# An Antibody Fv Against PqqD: Design Notes

An arginine on a surface loop dominates this site. The starting antibody surrounds it with aromatic rings and meets its positive charge with an aspartate. The target is coenzyme PQQ synthesis protein D (PqqD) from Actinokineospora, a small protein of the pathway that makes the redox cofactor PQQ. The binder is an Fv, one heavy and one light variable domain.

Target sequence: MSVSLRAEVSMATSALGAVLLDERTGKYWQLNRSGKQVLETLLAGGTLPDVVAAVTSVYRADPDTVAADAEDLVAHLLSSGLITR

Starting Fv, heavy then light: VH: EVQLQESGPSLVKPSQTLSLTCSVTGDSVTSIDWSWIRKFPGNKLEYMGYISYEGSTYYHPSLKSRISITRDTSKNQYYLQLNSVTTEDTATYYCASGGLVVWGAGTTVTVSS VL: DIVLTQSPATLSVTPGDSVSLSCRASQSVYKNLHWYQQKSHESPRLLIKYASFLLSGIPSRFSGSGSGTDFTLSINSVETEDFGMYFCQQSKSDPWTFGGGTKLEIK

Predicted complex (target, then binder):
């Protein structure tokens, strides 16, 4: 499953997370560090297993919980109009 | 690129405290979880514990009474302290990222009179 | 603690042979089983995560399979740089544990 930012959305990143700005509406969304990592992996063409491997390479986290949270994040970003498939 | 380097004494006397440092470059010590692992003579690996990005710790139950894992954000380092060592603590000690993907080179510690 | 039993303890082969290394868990770890290579005087190198996920930069001659309690690391056409120790590690339950290792050596 690949995703892209919509053309009107910009992303500012730091070591602590990311901010997505919808430039059309002026609305902001904040991602913590793990949410940033999920989104960056997917934007680079990664799959859900790639996301799980990337997150659990640096955090002691349950892989099923990581997968579920990643799917929830993607669903939320899709429904908010920030990313497309 | 994250890089890890262990440092500390190569020889410690029984009953003393073993103190090791892991120096982290390429990421902040507060950004992810960090682990300590040791390898005994005879190739037995033991997971010792970790410090989370938030600063909470987990310790192997067999070590819980003698182990401490801490960090210093200003130096970008995290530490292993193992109290009351015996010759059975002779091992090569490794620092690693929380999921054991990035490892330091290891440092061999001998506990001997 | 979950005990991981690796067999054989030593595997002597000629370069070009294909081999399989076994890791058995004392209780189910689902797919939470990872494989490491460690050569003399080096730190462990992760080859395979979650039973079958091959890490970037690891040669495709390595593959992993299994779930639950019975896992296999396969090396198709062993090369001279593959000789060394191989360890499995489970991340299902604390404490995380490692197998005793399999030594892959030249015949």
């Amino acid at each position: 499953m690949s995703v892209s930012l919509r053309a009107e959305v910009s992303m500012a990143t730091s070591a602590l997370g990311a901010v997505l700005l919808d430039e059309r509406t002026g609305k902001y969304w904040q991602l913590n560090r793990s949410g940033k990592q999920v989104l960056e992996t997917l934007l680079a063409g990664g799959t859900l297993p790639d996301v799980v491997a990337a997150v659990t390479s640096v955090y002691r986290a349950d892989p099923d919980t990581v997968a579920a949270d990643a799917e929830d994040l993607v669903a939320h970003l899709l429904s908010s109009g920030l990313i497309t498939r | 690129e994250v890089q890890l380097q262990e440092s500390g004494p190569s020889l410690v006397k029984p009953s003393q405290t073993l103190s090791l440092t892991c120096s982290v470059t390429g990421d902040s010590v507060t950004s992810i979880d960090w682990s300590w692992i040791r390898k005994f003579p005879g190739n037995k690996l033991e997971y010792m514990g970790y410090i989370s990005y938030e600063g909470s710790t987990y310790y192997h139950p067999s070590l819980k009474s003698r182990i401490s894992i801490t960090r210093d954000t200003s130096k970008n380092q995290y530490y292993l302290q193992l109290n009351s060592v015996t010759t059975e603590d002779t091992a090569t000690y490794y620092c690693a990222s929380g999921g054991l993907v990035v490892w330091g080179a290891g440092t061999t510690v001998t506990v001997s009179s | 603690d979950i005990v991981l039993t690796q067999s054989p303890a030593t595997l002597s082969v000629t370069p070009g042979d294909s081999v399989s290394l076994s890791c058995r868990a004392s209780q189910s770890v689902y797919k939470n089983l990872h494989w490491y290579q460690q050569k003399s005087h080096e730190s462990p190198r992760l080859l395979i995560k979650y039973a079958s996920f091959l890490l970037s930069g690891i040669p495709s001659r390595f593959s992993g399979s299994g779930s639950g309690t019975d896992f296999t690391l396969s090396i198709n056409s062993v090369e001279t740089e593959d000789f060394g120790m191989y360890f499995c590690q489970q991340s299902k339950s604390d404490p995380w544990t490692f197998g005793g290792g399999t030594k892959l050596e030249i015949k």

Residues are numbered sequentially along each chain, not by an antibody scheme. The arginine is target Arg60. In the starting model, light Asp94 forms a salt bridge with it, heavy Tyr47 hydrogen-bonds to it, and heavy Tyr50 and light Trp96 pack against it. Nearby, the target offers a second arginine, Arg33, and a helical patch around Ala53 and Thr56.

Structures and outcomes here are all computed; no experiment has tested any of them. Each variant is compared with the template, the best design so far, and replaces it only if predicted to be better.

## 1. Heavy D27E + heavy Y53M

For D27E + Y53M, the model expects binding to fall far below the template, which stays unchanged. Heavy Asp27, in CDR-H1, forms a salt bridge with target Arg33, and heavy Tyr53, in CDR-H2, packs on target Tyr59. With both substituted, the model cannot settle on a pose, so the new contacts are unknown. Glu27 keeps the charge on a longer side chain, while Met53 gives up an aromatic ring; either change may hurt, and the pair does not separate them.

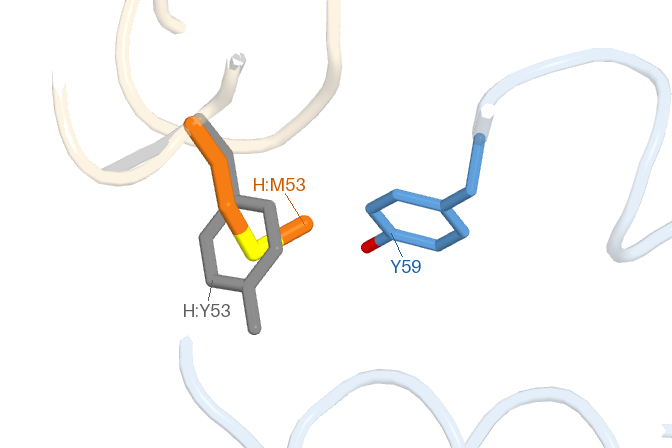
Heavy Y53M laid onto the earlier design's pose, with the old side chain in gray, the new one in orange and target Tyr59 in blue. Throughout, dashed lines are the polar contacts of just the one model drawn; the text follows the consensus of the predictions, so the two can differ.

## 2. Heavy D27H + heavy D33L

Now, when it comes to D27H + D33L, predicted binding to the target gets much worse, and the template is kept. Heavy Asp33, also in CDR-H1, shares a backbone-to-backbone hydrogen bond with target Val58, packs on target Tyr59, and uses its side chain to hydrogen-bond to the backbone of Arg60. No reliable pose emerges for the variant. A plausible reason is lost negative charge: His27 is a poor substitute opposite Arg33, and Leu33 cannot make the side-chain hydrogen bond.

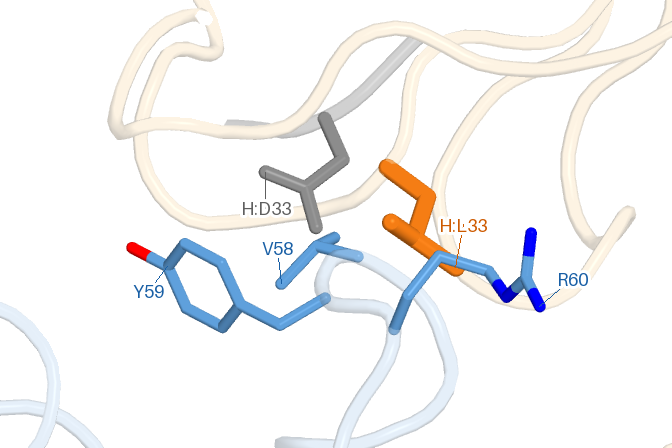
Heavy D33L laid onto the earlier design's pose, with target Val58, Tyr59 and Arg60.

## 3. Heavy I32L + light F53Y

I32L + F53Y in the binder is expected to raise affinity for the target, and this variant becomes the new template. Heavy Leu32, in CDR-H1, packs on target Val58 and Tyr59 just as Ile32 did. Light position 53, in CDR-L2, changes more: Phe53 packs on target Asp50 and Ala53, while Tyr53 keeps both, adds Pro49 and hydrogen-bonds to Asp50. Light Lys49 also gains a hydrogen bond to target Thr56. The added hydroxyl on Tyr53 probably helps, though the two substitutions are not tested apart.

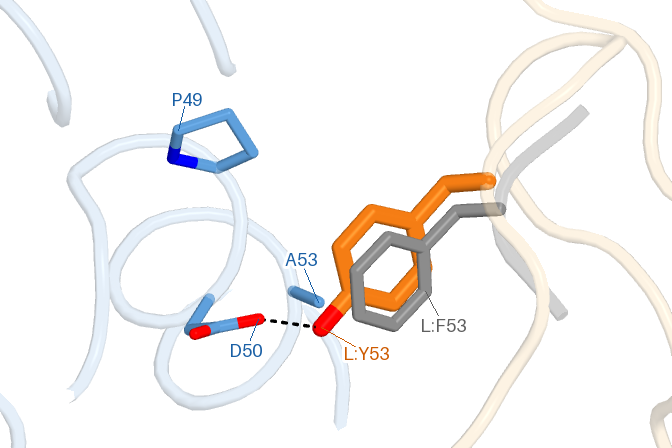
Light F53Y beside target Pro49, Asp50 and Ala53.

## 4. Light N32E + light Y50M + light Y53L

For N32E + Y50M + Y53L, the model expects binding to fall sharply, so the template stands. Light Asn32, in CDR-L1, only grazes target Pro63. Light Tyr50, in CDR-L2, does more, packing on target Thr56 and Pro63 and hydrogen-bonding to Thr56, while light Tyr53 holds Pro49, Asp50 and Ala53. The variant's placement is too uncertain to read. Met50 and Leu53 remove two aromatic rings and two hydroxyls from the light-chain edge, a likely cost, but the share owed to Glu32 is unknown.

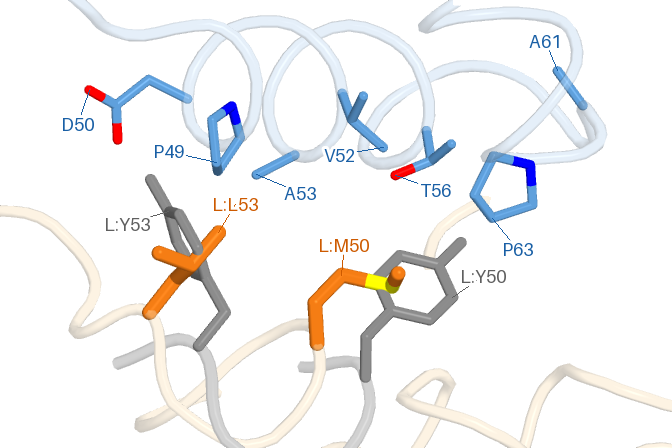
Light Y50M and Y53L near target Pro49, Asp50, Val52, Ala53, Thr56, Ala61 and Pro63.

## 5. Heavy S31E + light N32K

Now, when it comes to S31E + N32K, predicted binding to the target gets better, and both substitutions pass into the template. Heavy Ser31, in CDR-H1, hydrogen-bonds to target Arg33 and packs on it, while its backbone hydrogen-bonds to Tyr59. Glu31 keeps the packing and the backbone bond but loses the hydrogen bond to Arg33. Light Lys32 goes from a glancing touch to packing on target Pro63 and a salt bridge with Asp62. That new charge pairing is the clearest gain, though Glu31 may contribute too.

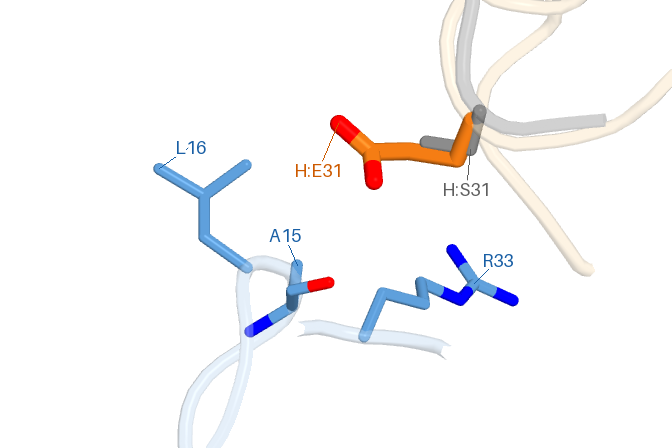
Heavy S31E near target Ala15, Leu16 and Arg33.

## 6. Heavy D33Y + light Y50M

D33Y + Y50M in the binder is expected to lower affinity for the target by a wide margin, leaving the template in place. Heavy Asp33 still bonds to the backbone of target Val58 and Arg60 and packs on Tyr59; light Tyr50 still holds Thr56 and Pro63. The model finds no dependable arrangement for the pair. Tyr33 is much bulkier than aspartate and carries no charge, which may not suit this spot, but Met50 changes at the same time.

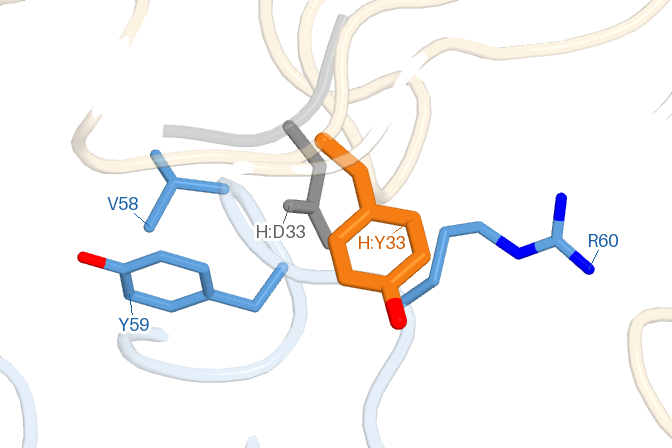
Heavy D33Y laid onto the earlier design's pose, with target Val58, Tyr59 and Arg60.

## 7. Light K32Y + light Y53L

For K32Y + Y53L, the model expects binding to fall, plainly though not drastically, and the template is retained. This time the pose is readable. Light Tyr32 still packs on target Pro63 and hydrogen-bonds to Asp64, but the salt bridge between Lys32 and Asp62 is gone. Light Leu53 merely grazes Pro49, Asp50 and Ala53 and loses the hydrogen bond to Asp50. Light Tyr50 also stops packing on Thr56. Losing a charge pair and a polar aromatic side chain together fits the decline.

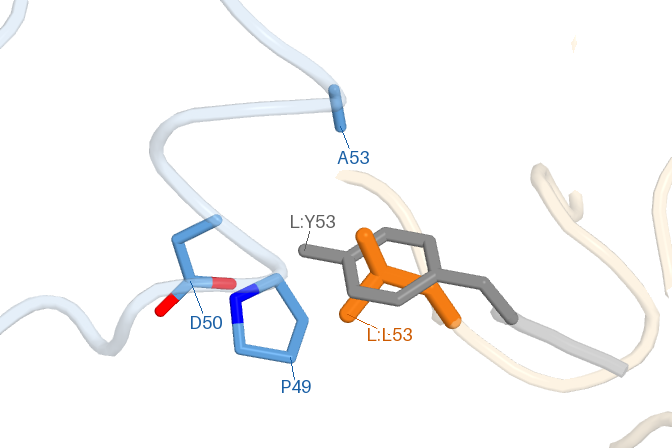
Light Y53L beside target Pro49, Asp50 and Ala53.

## 8. Heavy D33Y + light D94E

Now, when it comes to D33Y + D94E, predicted binding to the target gets far worse, and the template does not change. Light Asp94, in CDR-L3, forms the salt bridge with target Arg60, while heavy Asp33 meets the backbone at Val58 and Arg60. Neither set of contacts can be traced in the variant, whose pose is unreliable. Glu94 preserves the charge but is longer; Tyr33 again replaces a small acid with a large ring. Either could disturb the fit around Arg60.

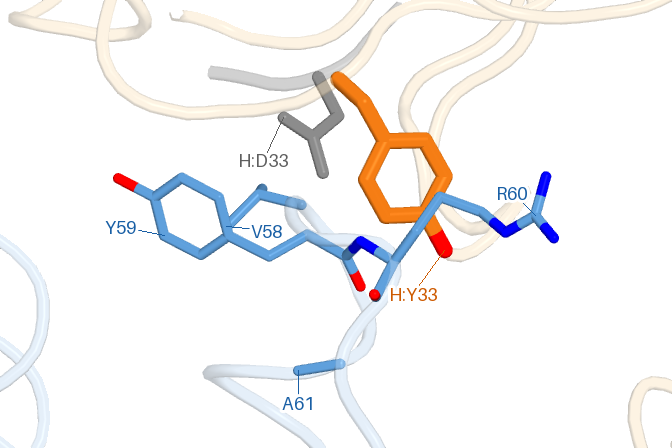
Heavy D33Y laid onto the earlier design's pose, with target Val58, Tyr59, Arg60 and Ala61.

## 9. Heavy Y50E + heavy Y58Q

Y50E + Y58Q in the binder is expected to lower affinity for the target severely; the template carries on. Both positions lie in CDR-H2. Heavy Tyr50 packs on target Arg60, whereas heavy Tyr58 has no lasting contact with the target. The variant yields no trustworthy pose. Glu50 could in principle attract an arginine, so charge alone does not seem to replace the flat aromatic surface lost here.

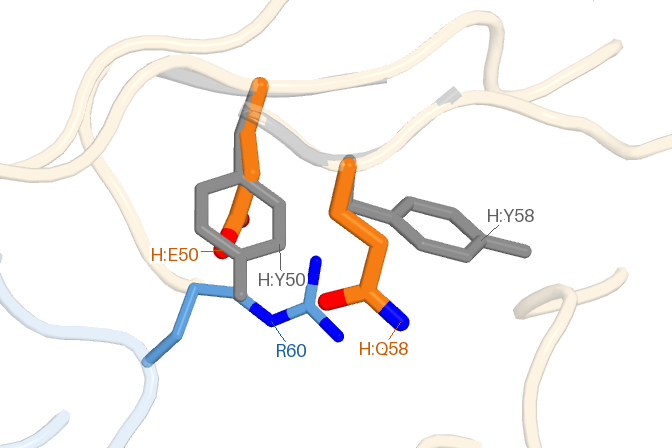
Heavy Y50E and Y58Q laid onto the earlier design's pose, with target Arg60.

## 10. Heavy G98F + light Y53H

For G98F + Y53H, the model expects binding to fall heavily, and the template remains. Heavy Gly98, in CDR-H3, lightly touches target Ser57, Val58 and Arg60; light Tyr53 packs on Pro49, Asp50 and Ala53 and hydrogen-bonds to Asp50. What replaces these contacts cannot be said, because the pose is not credible. Phe98 puts a large ring where glycine has no side chain, so crowding is a reasonable suspicion, with His53 a possible second cause.

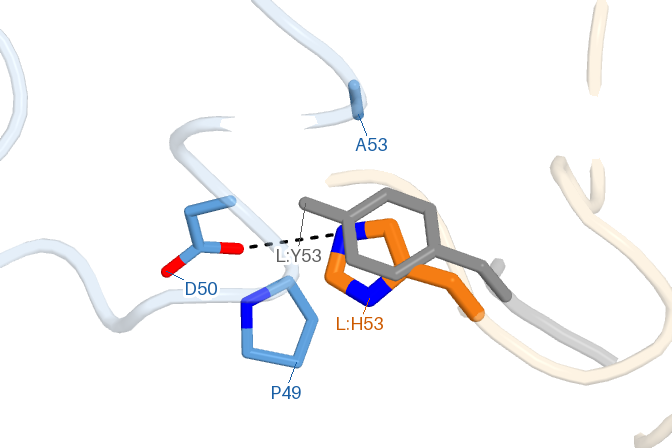
Light Y53H beside target Pro49, Asp50 and Ala53.

## 11. Heavy T30S + heavy V101D + light Y30S

Now, when it comes to T30S + V101D + Y30S, predicted binding to the target gets better, and all three substitutions join the template. Heavy position 30, in CDR-H1, and light position 30, in CDR-L1, have no steady contact with the target before or after. Heavy Asp101, in CDR-H3, packs on target Ser57 as Val101 did. Elsewhere, light Lys49 gains a side-chain hydrogen bond to the backbone of Ala53. An acid may suit the polar neighbor Ser57 better than valine, but the contacts explain the gain only in part.

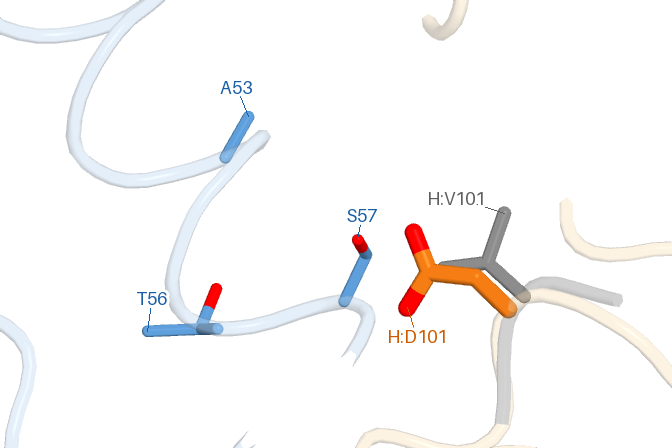
Heavy V101D near target Ala53, Thr56 and Ser57.

## 12. Heavy D33L + heavy Y58D + light Y50L

D33L + Y58D + Y50L in the binder is expected to lower affinity for the target greatly, so the template holds. In it, heavy Asp33 packs on both Tyr59 and Arg60 besides its hydrogen bonds to Val58 and Arg60, and light Tyr50 packs on Thr56 and Pro63 and hydrogen-bonds to Thr56. Heavy Tyr58 still makes no steady contact. The variant's pose cannot be trusted. Leu33 and Leu50 both swap polar groups for plain hydrocarbon, a likely shared weakness.

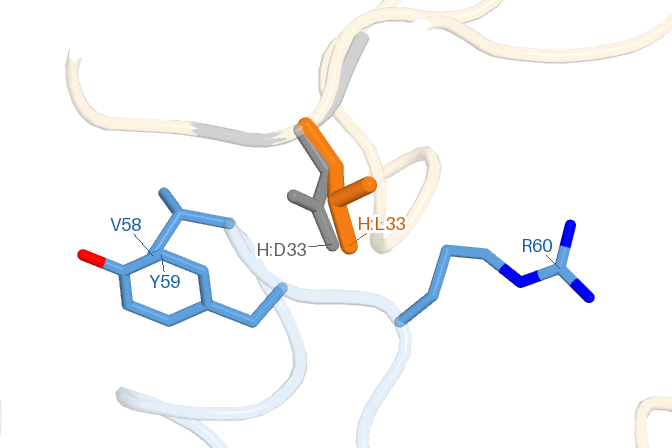
Heavy D33L laid onto the earlier design's pose, with target Val58, Tyr59 and Arg60.

## 13. Heavy G98N + light Y50I

For G98N + Y50I, the model expects binding to fall far, and the template is untouched. Heavy Gly98 grazes Ser57, Val58 and Arg60 of the target, while light Tyr50 supplies packing and a hydrogen bond at Thr56. The model offers no firm pose to compare. Asn98 is smaller than phenylalanine but still adds bulk to a glycine position, and Ile50 has neither ring nor hydroxyl. Both may matter.

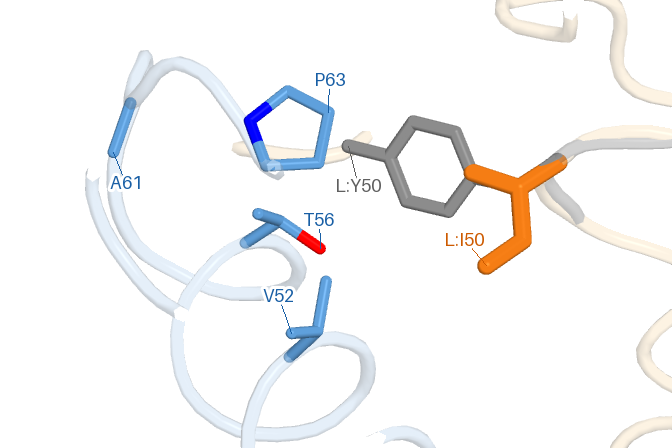
Light Y50I laid onto the earlier design's pose, with target Val52, Thr56, Ala61 and Pro63.

## 14. Heavy D27E + heavy Y50Q

Now, when it comes to D27E + Y50Q, predicted binding to the target gets much worse; the template persists. Heavy Asp27 pairs with target Arg33, and heavy Tyr50 packs on Arg60, so the variant alters the contacts to both arginines. Its pose is left unresolved. Gln50 is polar but has no aromatic face for Arg60, a probable loss, while Glu27 may reach Arg33 less well because of its extra length.

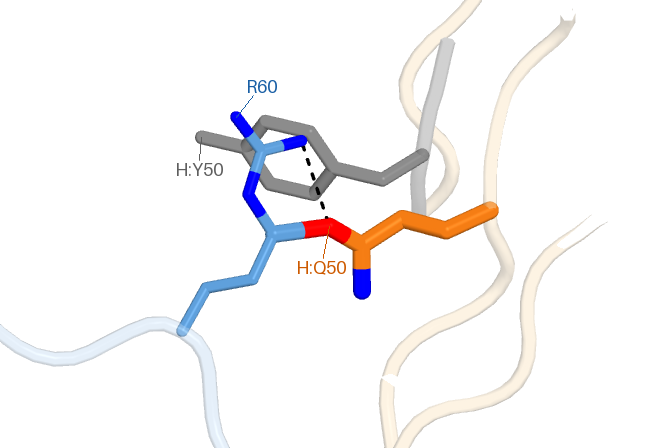
Heavy Y50Q near target Arg60.

## 15. Heavy D33N + heavy Y50Q + light Y53F

D33N + Y50Q + Y53F in the binder is expected to lower affinity for the target by a large amount, and the template is not replaced. Heavy Asp33 and Tyr50 both contact Arg60, while light Tyr53 hydrogen-bonds to Asp50. Again the model commits to no pose. Asn33 is close in size to aspartate but uncharged, which hints that the negative charge matters. Phe53 returns the starting residue, minus the hydroxyl. The three effects remain tangled.

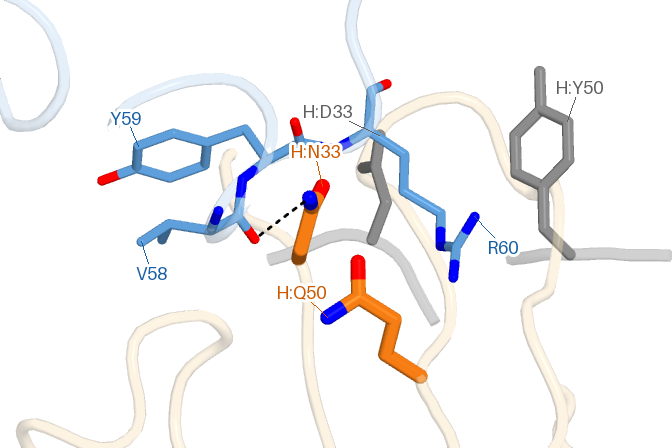
Heavy D33N and Y50Q near target Val58, Tyr59 and Arg60.

## 16. Heavy G98E + light W96E

For G98E + W96E, the model expects binding to fall steeply, and the template is kept. Light Trp96, in CDR-L3, packs on target Arg60, and heavy Gly98 sits lightly against Ser57, Val58 and Arg60. The variant's interface cannot be read with any confidence. Glu96 exchanges a broad ring for a charge, and Glu98 adds a side chain where there was none; loss of aromatic packing and crowding are both plausible.

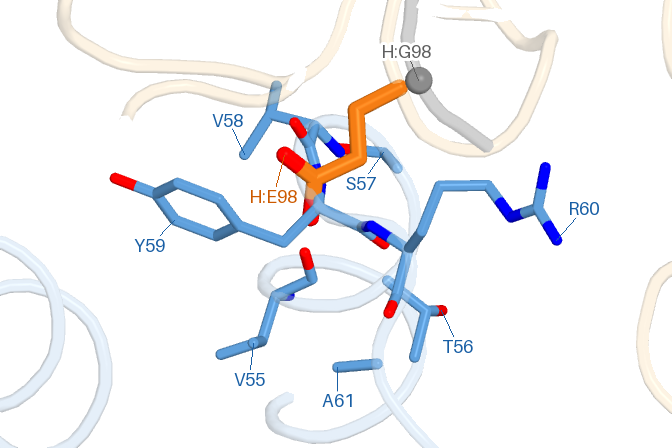
Heavy G98E laid onto the earlier design's pose, with target Val55, Thr56, Ser57, Val58, Tyr59, Arg60 and Ala61.

## 17. Heavy S97G + light Y50V

Now, when it comes to S97G + Y50V, predicted binding to the target gets worse, though not drastically, and the template stays. Heavy Ser97, in CDR-H3, uses its side chain to hydrogen-bond to the backbone of target Ser57; Gly97 has none and only brushes that residue. Light Val50 keeps Pro63 but loses Thr56 entirely. Heavy Gly99 gains a backbone bond with Thr56 and light Lys32 a salt bridge with Asp64, yet heavy Glu31 loses its backbone bond to Tyr59 and heavy Leu32 its packing on Arg33 and Tyr59. The missing polar groups probably outweigh the gains.

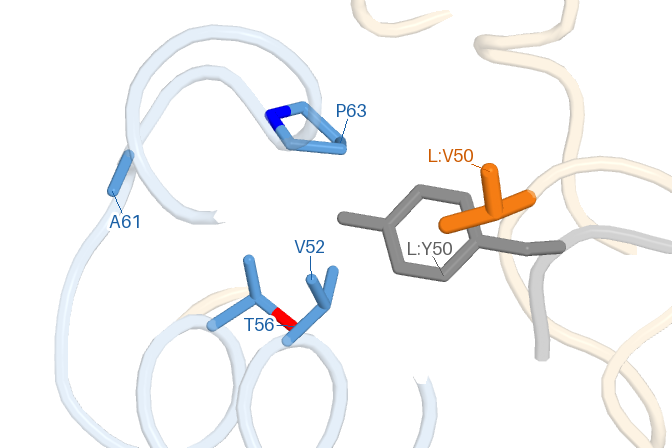
Light Y50V near target Val52, Thr56, Ala61 and Pro63.

## The final design

The overall best is the template set by variant 11, predicted to bind far better than the starting Fv. It carries heavy T30S, S31E, I32L and V101D with light Y30S, N32K and F53Y.

Final Fv, heavy then light: VH: EVQLQESGPSLVKPSQTLSLTCSVTGDSVSELDWSWIRKFPGNKLEYMGYISYEGSTYYHPSLKSRISITRDTSKNQYYLQLNSVTTEDTATYYCASGGLDVWGAGTTVTVSS VL: DIVLTQSPATLSVTPGDSVSLSCRASQSVSKKLHWYQQKSHESPRLLIKYASYLLSGIPSRFSGSGSGTDFTLSINSVETEDFGMYFCQQSKSDPWTFGGGTKLEIK

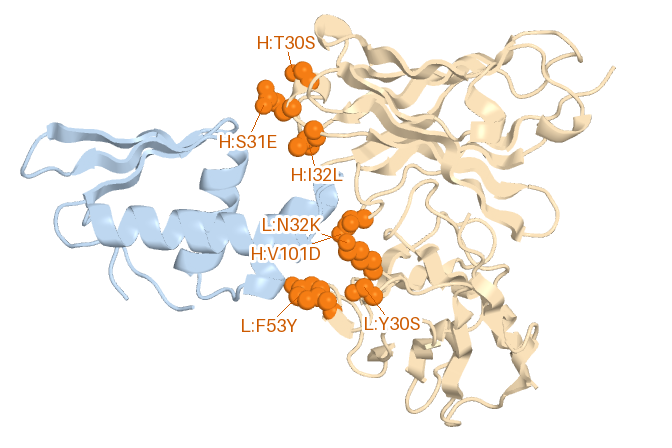
The whole final complex, with the target in pale blue, the binder in pale orange and the side chains that differ from the start as orange spheres.

## What this target wants from a binder

The predictions favor acids facing the target's two arginines: heavy Asp27 for Arg33 and light Asp94 for Arg60. The longer glutamate appears only in losing combinations at both positions. Heavy Asp33 looks just as demanding, since leucine, tyrosine and asparagine all accompany large predicted losses; a small, negatively charged side chain seems to fit best.

Around Arg60, the predictions favor aromatic rings at heavy Tyr50 and light Trp96, with no support for replacing either with a glutamate. On the light-chain edge, Tyr50 and Tyr53 combine a ring with a hydroxyl, and every replacement tried there belongs to a weaker variant. Light Lys32 suits the acidic residues near Pro63. In CDR-H3, Gly98 is best left without a side chain and Ser97 best left polar, while Asp101 is acceptable beside Ser57.

Every variant combines at least two substitutions, so these are patterns across combinations, not measured contributions of single residues. The surest course the predictions suggest is to keep the acids and rings around the arginines and look for gains at the edges, where light Lys32 and Tyr53 add contacts.